# Mutations in a minibinder designed against a Pseudanabaena phycobilisome protein

The target was a phycobilisome protein from the cyanobacterium Pseudanabaena, or possibly one domain of it. The site was a mostly helical surface, rich in nonpolar side chains but including several acidic ones.

Target sequence: MLSKLQQLGMNADGRYASDAELQFMETYINSFDSRVEAYIRIKEVEKEIVETVLKKLRISHPKLLLPKGEDLQGKWKQDTLRVLRHSAMTVLLDDTELLKQQFLYWFQTIMQAFGAQEVCNITYLIMQDVVKALLPKNVADLLCPILEINRDLLGAQAKSL

Starting sequence of the 79-residue minibinder: SSKELLEELKKAVEEKDSEKATKLLDELEKEVIESGDVDDIQELISILNSYISITDFINNPEVIKKALKLLLKMFRKRR

Backbone model:
Amino acid sequence: MLSKLQQLGMNADGRYASDAELQFMETYINSFDSRVEAYIRIKEVEKEIVETVLKKLRISHPKLLLPKGEDLQGKWKQDTLRVLRHSAMTVLLDDTELLKQQFLYWFQTIMQAFGAQEVCNITYLIMQDVVKALLPKNVADLLCPILEINRDLLGAQAKSL
Amino acid sequence: SSKELLEELKKAVEEKDSEKATKLLDELEKEVIESGDVDDIQELISILNSYISITDFINNPEVIKKALKLLLKMFRKRR
């Protein structure tokens, strides 16, 4: 919403905005109360989501987070909570471009530096199933497309050199 | 004037005074309806971005809704 609003402010300078150009604002205003409730609901269960993803990840991919120490699992939990919190804010703001520009593009470089692309790909795929089970359908429908964006960008394979 | 109201709104946002921000948005709305010619869309967008960035706006969600409804009216009246 904010990225489109700023773009409209620049593009409509010195003229009326058309009804077509304003449709995203009307759609967002009408959805705002439901997005607030979705944000609250996600925040209430965020730790349960991450713990459930961890359990499922250890069953389906037992070697992926093999403990050489608690630090790898602890770092994964911190990073995964951080991504989920940005995703919940994106549900609230309806602004995936803001998510990409302010978080995902730079966080992607960090995940690539740690070689975490496979972990991220699997994490955000599993998380989509987990949120469908733990959250109301309307909340999961808002969140899962954002989790797929996370999976695409954070789980992208590094180019061969 | 709308300029004075926007400066007061900016201060209320910086002070995290959501109740005052709500009242100032109501006063700005009256000015937009009556004058029809408000040239402060970019300033209001900047104030909205600040509010989202610096406050826990989820506790006072009406500020967001009022600001967006006001911007919608301003975009329809912009000349």

All structures and outcomes were computed, not measured experimentally.

The starting binder met the target mainly through helices 3 and 4 and the loop between them. Each trial mutated the best design so far and was compared with it. Mutated positions always refer to the binder.

## Trial 1: Positions 49, 52, 58 and 72

Mutating N to I at position 49, I to V at 52, I to M at 58 and L to K at 72 was predicted to disfavor binding. Binder I49 packed against target Q6, V52 retained target L2 and L93, and M58 added target V36 and I40 to its contact with target Y39.

Binder L72 had rested on target L22, M25 and E26. The lysine left target L22 and formed a salt bridge with target E26, while binder R76 lost its own bridge to that residue and binder F75 lost target M25. Giving up nonpolar packing merely to exchange salt bridges may have outweighed the gains. The starting design was retained.

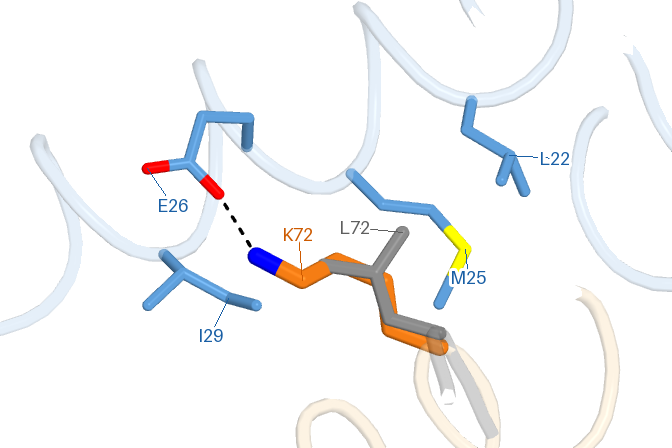
L to K at binder position 72, with the old side chain gray, the new one orange, and target L22, M25, E26 and I29 blue. Here and below, any dashes link polar atoms that lie close in one sampled model; the text follows the consensus of the predictions, so the two can differ.

## Trial 2: Positions 52, 68, 76 and 77

With I to R at position 52, L to E at 68, R to Q at 76 and K to I at 77, the modelled association seemed to deteriorate sharply. The variant could not be placed reliably, so its contacts were unknown. Binder I52 had packed against target L2 and L93, and binder L68 against target M1, Y28 and I29. Burying charges on these nonpolar patches was probably costly, and glutamine could not preserve the salt bridge to target E26. The mutations were discarded.

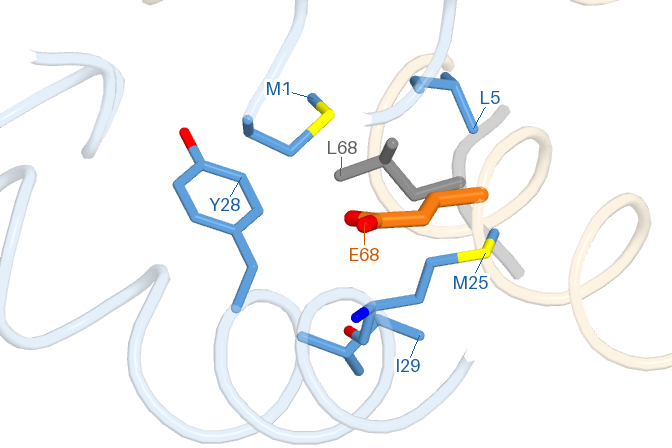
L to E at binder position 68, with target M1, L5, M25, Y28 and I29.

## Trial 3: Positions 57, 64, 75 and 76

The variant carrying F to V at position 57, I to A at 64, F to K at 75 and R to M at 76 was predicted to bind far less tightly than the best design so far. No dependable model of the complex emerged. Binder F57 had covered target M89 and L92, I64 had met target F32, and F75 had nestled among target L8, G9, A17, L22 and M25. Smaller or charged replacements plausibly weakened these separate anchors together, and none was kept.

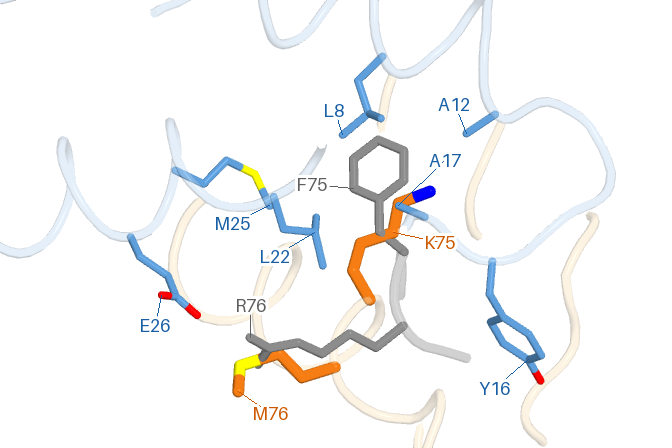
F to K at binder position 75 and R to M at 76, with target L8, A17, L22, M25 and E26.

## Trial 4: Positions 45 and 68

Here I to F at position 45 and L to W at 68 greatly lowered predicted binding. Binder F45 kept target L5, while W68 added target L2, L5 and M25 to the leucine's contacts. Binder L71 shifted from target L5 to M25, binder L72 gained target I29, and binder P61 lost target F32. The bulky rings may have disturbed the surrounding fit despite the added contacts, and they were not carried forward.

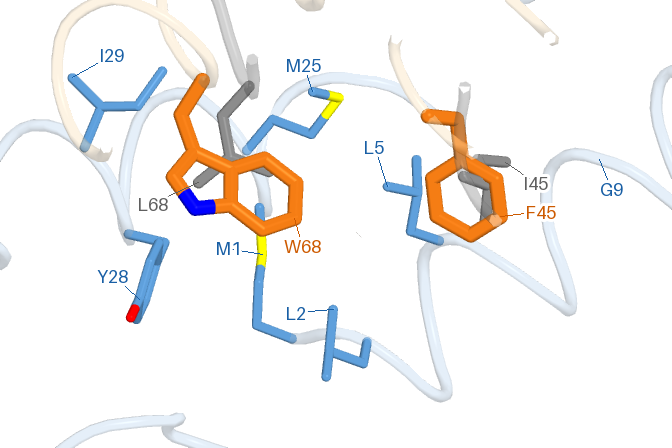
L to W at binder position 68 and I to F at 45, with target M1, L2, L5, M25, Y28 and I29.

## Trial 5: Positions 69, 71, 76 and 78

Changing K to D at position 69, L to Y at 71, R to S at 76 and R to Q at 78 was computed to disfavor binding strongly. The binder's placement became uncertain. Previously, binder K69 had lain against target I29, L71 against target L5, and R76 had paired with target E26, while R78 only grazed the target. Crowding by tyrosine or removal of the salt bridge could have contributed. The starting design remained in place.

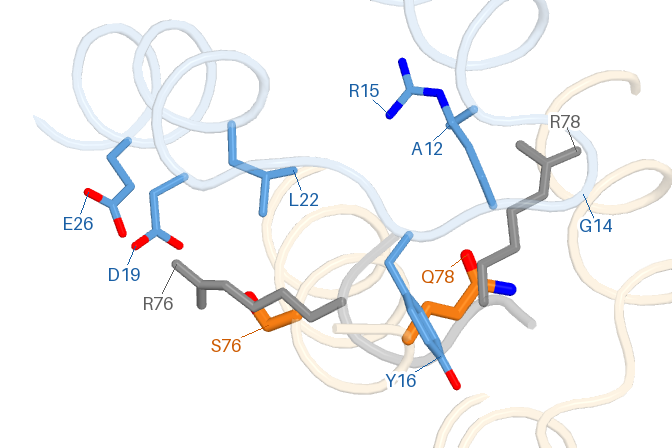
R to Q at binder position 78 and R to S at 76, with target A12, Y16, D19, L22 and E26.

## Trial 6: Positions 48 and 64

With L to Q at position 48 and I to S at 64, the predicted association seemed to weaken. Binder L48 had packed against target L2, whereas the glutamine only brushed target M1 and L5. Binder S64 still met target F32, though with a smaller, polar side chain. Both mutations probably reduced the burial of nonpolar surface, and both were dropped.

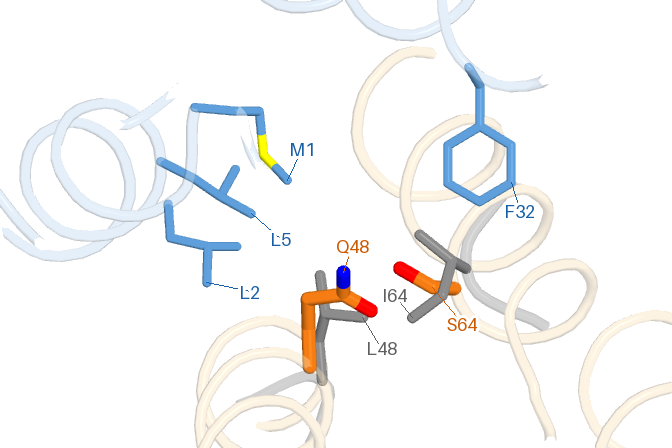
L to Q at binder position 48 and I to S at 64, with target M1, L2, L5 and F32.

## Trial 7: Positions 48, 69, 71 and 75

The variant with L to H at position 48, K to D at 69, L to I at 71 and F to V at 75 was expected to bind much less tightly than the best design so far. Its contacts could not be assigned with confidence. Valine was probably too short to fill the space binder F75 had occupied near target L8, L22 and M25, and histidine may have been too polar for target L2. No single cause was isolated, and the set was rejected.

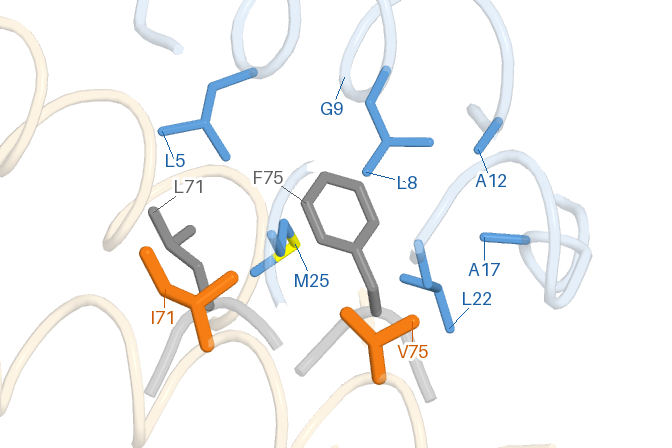
F to V at binder position 75 and L to I at 71, with target L5, L8, G9, A17, L22 and M25.

## Trial 8: Positions 45, 50, 52 and 63

Here I to G at position 45, S to I at 50, I to A at 52 and V to T at 63 markedly lowered computed binding. Binder G45 lost target L5, and A52 kept target L2 but lost target L93. Positions 50 and 63 had no persistent target contact before or after. Although binder L72 gained target I29, the thinner packing along helix 3 probably mattered more, and glycine may also have destabilized that helix. The mutations were set aside.

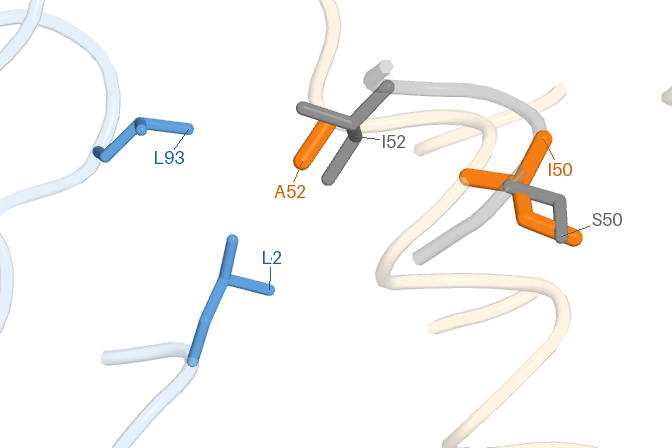
I to A at binder position 52 and S to I at 50, with target L2 and L93.

## Trial 9: Positions 42, 48, 65 and 68

Within the binding region, Q to Y at position 42, L to N at 48, K to S at 65 and L to N at 68 were predicted to disfavor binding heavily. No reliable arrangement was found. The asparagines likely made poor substitutes for leucines that had contacted target M1, L2, Y28 and I29. Binder K65 had both lain against target F32 and formed a salt bridge with target D33, a dual role unavailable to serine. The starting design stood.

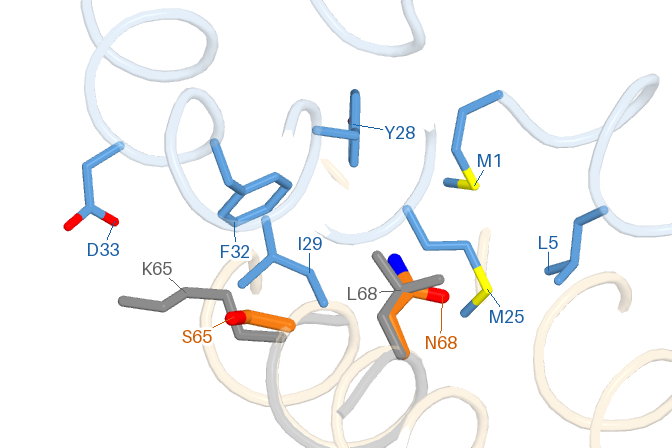
L to N at binder position 68 and K to S at 65, overlaid on the earlier design's pose, with target M1, Y28, I29, F32 and D33.

## Trial 10: Positions 57 and 71

With F to L at position 57 and L to Y at 71, the computed association appeared to deteriorate severely. The model was too uncertain to show new contacts. Leucine may have covered target M89 and L92 less fully than the ring had, and tyrosine may have fitted poorly against target L5. Binder Y71 had also appeared in trial 5, but was not tested alone. Neither mutation was retained.

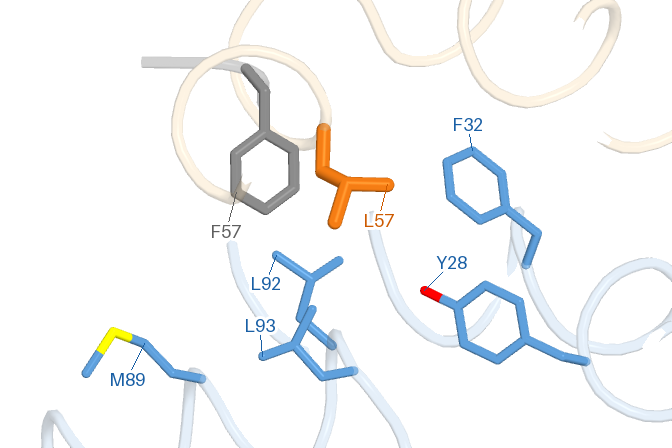
F to L at binder position 57, with target Y28, F32, M89, L92 and L93.

## Trial 11: Positions 68, 71, 72 and 78

The variant bearing L to M at position 68, L to I at 71, L to Y at 72 and R to K at 78 was predicted to bind about as tightly as the best design so far. Binder M68 and I71 preserved the earlier contacts and each added target M25. Binder Y72 exchanged target E26 for I29, K78 only skimmed target Y16, and binder R76 lost its salt bridge to target E26. Extra nonpolar packing may have balanced that loss. The starting design was kept.

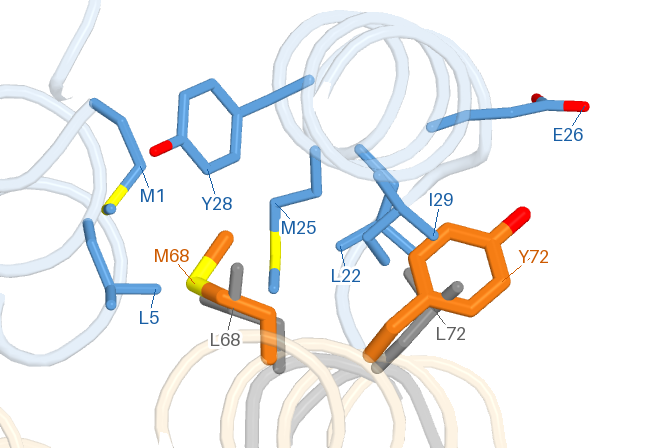
L to M at binder position 68 and L to Y at 72, with target M1, L22, M25, E26, Y28 and I29.

## Trial 12: Positions 42 and 57

Here Q to N at position 42 and F to W at 57 raised predicted binding. Binder Q42 had made only glancing contacts, whereas the shorter asparagine packed against target G9 and hydrogen-bonded to its backbone. Binder W57 retained target M89 and L92, and its larger ring also reached target Y39. Either gain could have explained the improvement, which came although binder L72 lost target E26. Both mutations were carried forward.

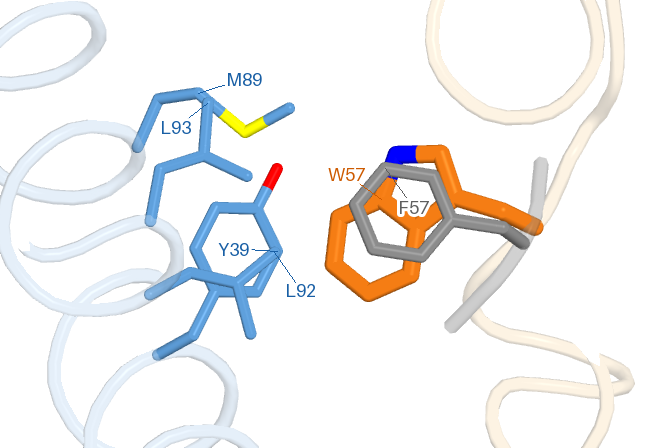
F to W at binder position 57, with target Y39, M89, L92 and L93.

## Trial 13: Positions 38, 58, 61 and 68

Mutating V to S at position 38, I to E at 58, P to N at 61 and L to P at 68 strongly disfavored modelled binding. Binder S38 gained a hydrogen bond to target D13 but lost target A12, and E58 traded target Y39 and I40 for a salt bridge with target K43. Binder N61 lost target F32, P68 kept only target M1, and binder N42 lost its hold on target G9. Proline probably distorted helix 4, and the new polar bonds apparently did not offset the lost packing. The trial 12 design was retained.

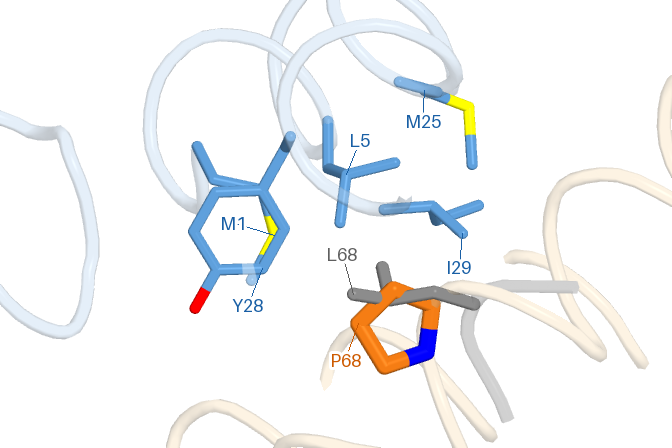
L to P at binder position 68, with target M1, L5, M25, Y28 and I29.

## Trial 14: Positions 22 and 56

With T to S at position 22 and D to E at 56, the predicted association seemed to worsen greatly. Neither position steadily contacted the target before or after, so direct contacts did not explain the result. Elsewhere, binder W57 exchanged target Y39 and M89 for target L2, binder I54 took over the vacated contacts, and binder P61 lost target V36. This suggested an unfavorable rearrangement of the loop. Both mutations were discarded.

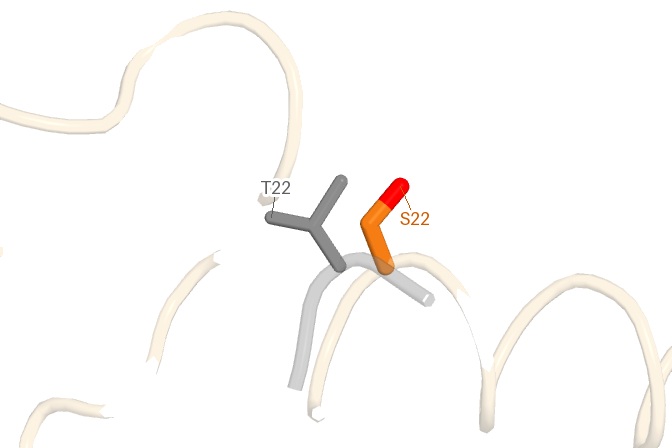
T to S at binder position 22, with no target residue close enough to be drawn.

## Trial 15: Positions 49, 52, 68 and 69

The variant with N to S at position 49, I to V at 52, L to V at 68 and K to E at 69 was predicted to bind more tightly than the best design so far. Binder V52 kept target L93 and exchanged target L2 for M89, while V68 added target M25 to target M1, Y28 and I29. Binder S49 remained peripheral, E69 lay against target I29 as the lysine had, and binder I45 gained target Q6.

The compact valines may have let the helices settle more closely onto the target. However, binder V52 had also been part of the unfavorable set in trial 1, and no mutation could be credited alone. All four were carried forward.

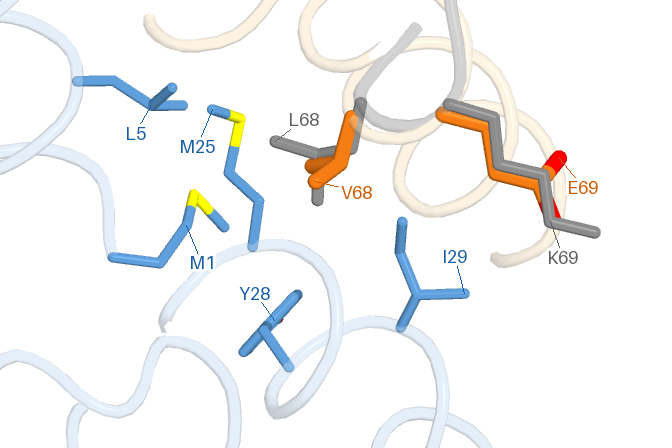
L to V at binder position 68 and K to E at 69, with target M1, L5, M25, Y28 and I29.

## Trial 16: Positions 48, 71, 78 and 79

Here L to Q at position 48, L to F at 71, R to K at 78 and R to P at 79 steeply lowered expected binding. The complex could not be modelled confidently. Glutamine again replaced the leucine facing target L2, and a ring again replaced the one facing target L5. In the best design so far, binder R78 had hydrogen-bonded to the backbone of target A12 and rested on target Y16, an arrangement the terminal mutations may have disrupted. The set was not adopted.

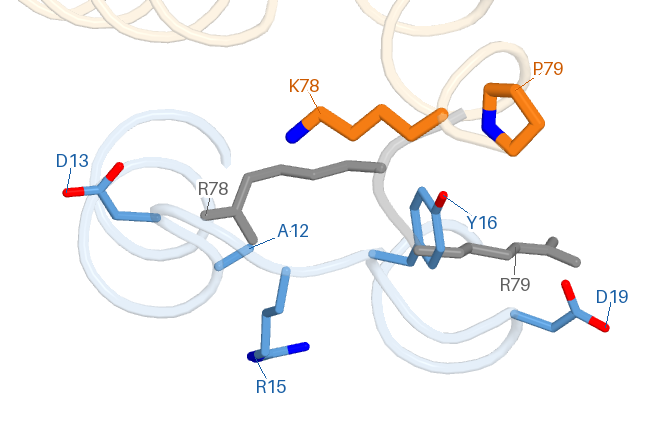
R to K at binder position 78 and R to P at 79, with target A12, D13, R15, Y16 and D19.

## The best design and what the predictions favored

The best design overall came from trial 15 and was predicted to bind far better than the start, with a confidently modelled interface. It combined Q to N at position 42, N to S at 49, I to V at 52, F to W at 57, L to V at 68 and K to E at 69.

Final sequence: SSKELLEELKKAVEEKDSEKATKLLDELEKEVIESGDVDDINELISILSSYVSITDWINNPEVIKKAVELLLKMFRKRR

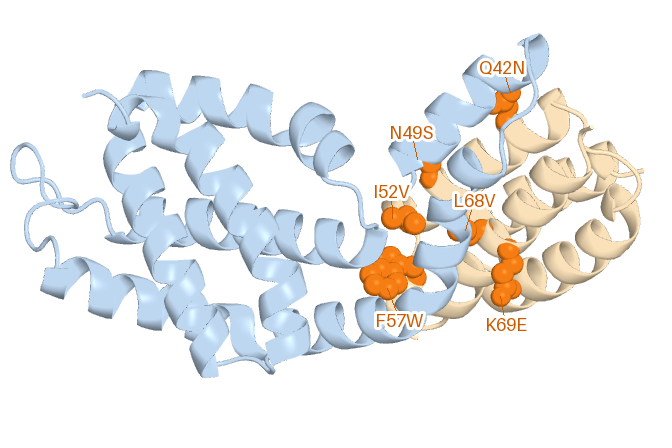
The final complex, with the target pale blue, the binder pale orange and side chains that differ from the start as orange spheres.

Because mutations were always tested in groups, preferences at single positions remained inferences. The predictions favored an aliphatic binder face: I45, L48 and L71 against target L2 and L5, V52 against target M89 and L93, I64 against target F32, and L72 against target L22 and M25. Binder position 68 suited a modest nonpolar side chain, with valine in the best design and leucine or methionine tolerated. Aromatic rings were favored at binder position 57, where tryptophan spanned target Y39, M89 and L92, and at 75, among target L8, L22 and M25. Binder I58 and P61 extended the packing to target I40, F32 and V36.

Around this face, the favored design had hydrogen bonds from binder N42 and R78 to the target backbone, and salt bridges from binder K65 and R76 to target D33 and E26, respectively. The predictions argued against polar or charged replacements within the nonpolar face, rings at binder positions 45, 68 and 71, and glycine or proline in the middle of the contacting helices. They also cautioned against trading packing for new polar bonds, or assuming that conservative mutations outside the contact surface were harmless.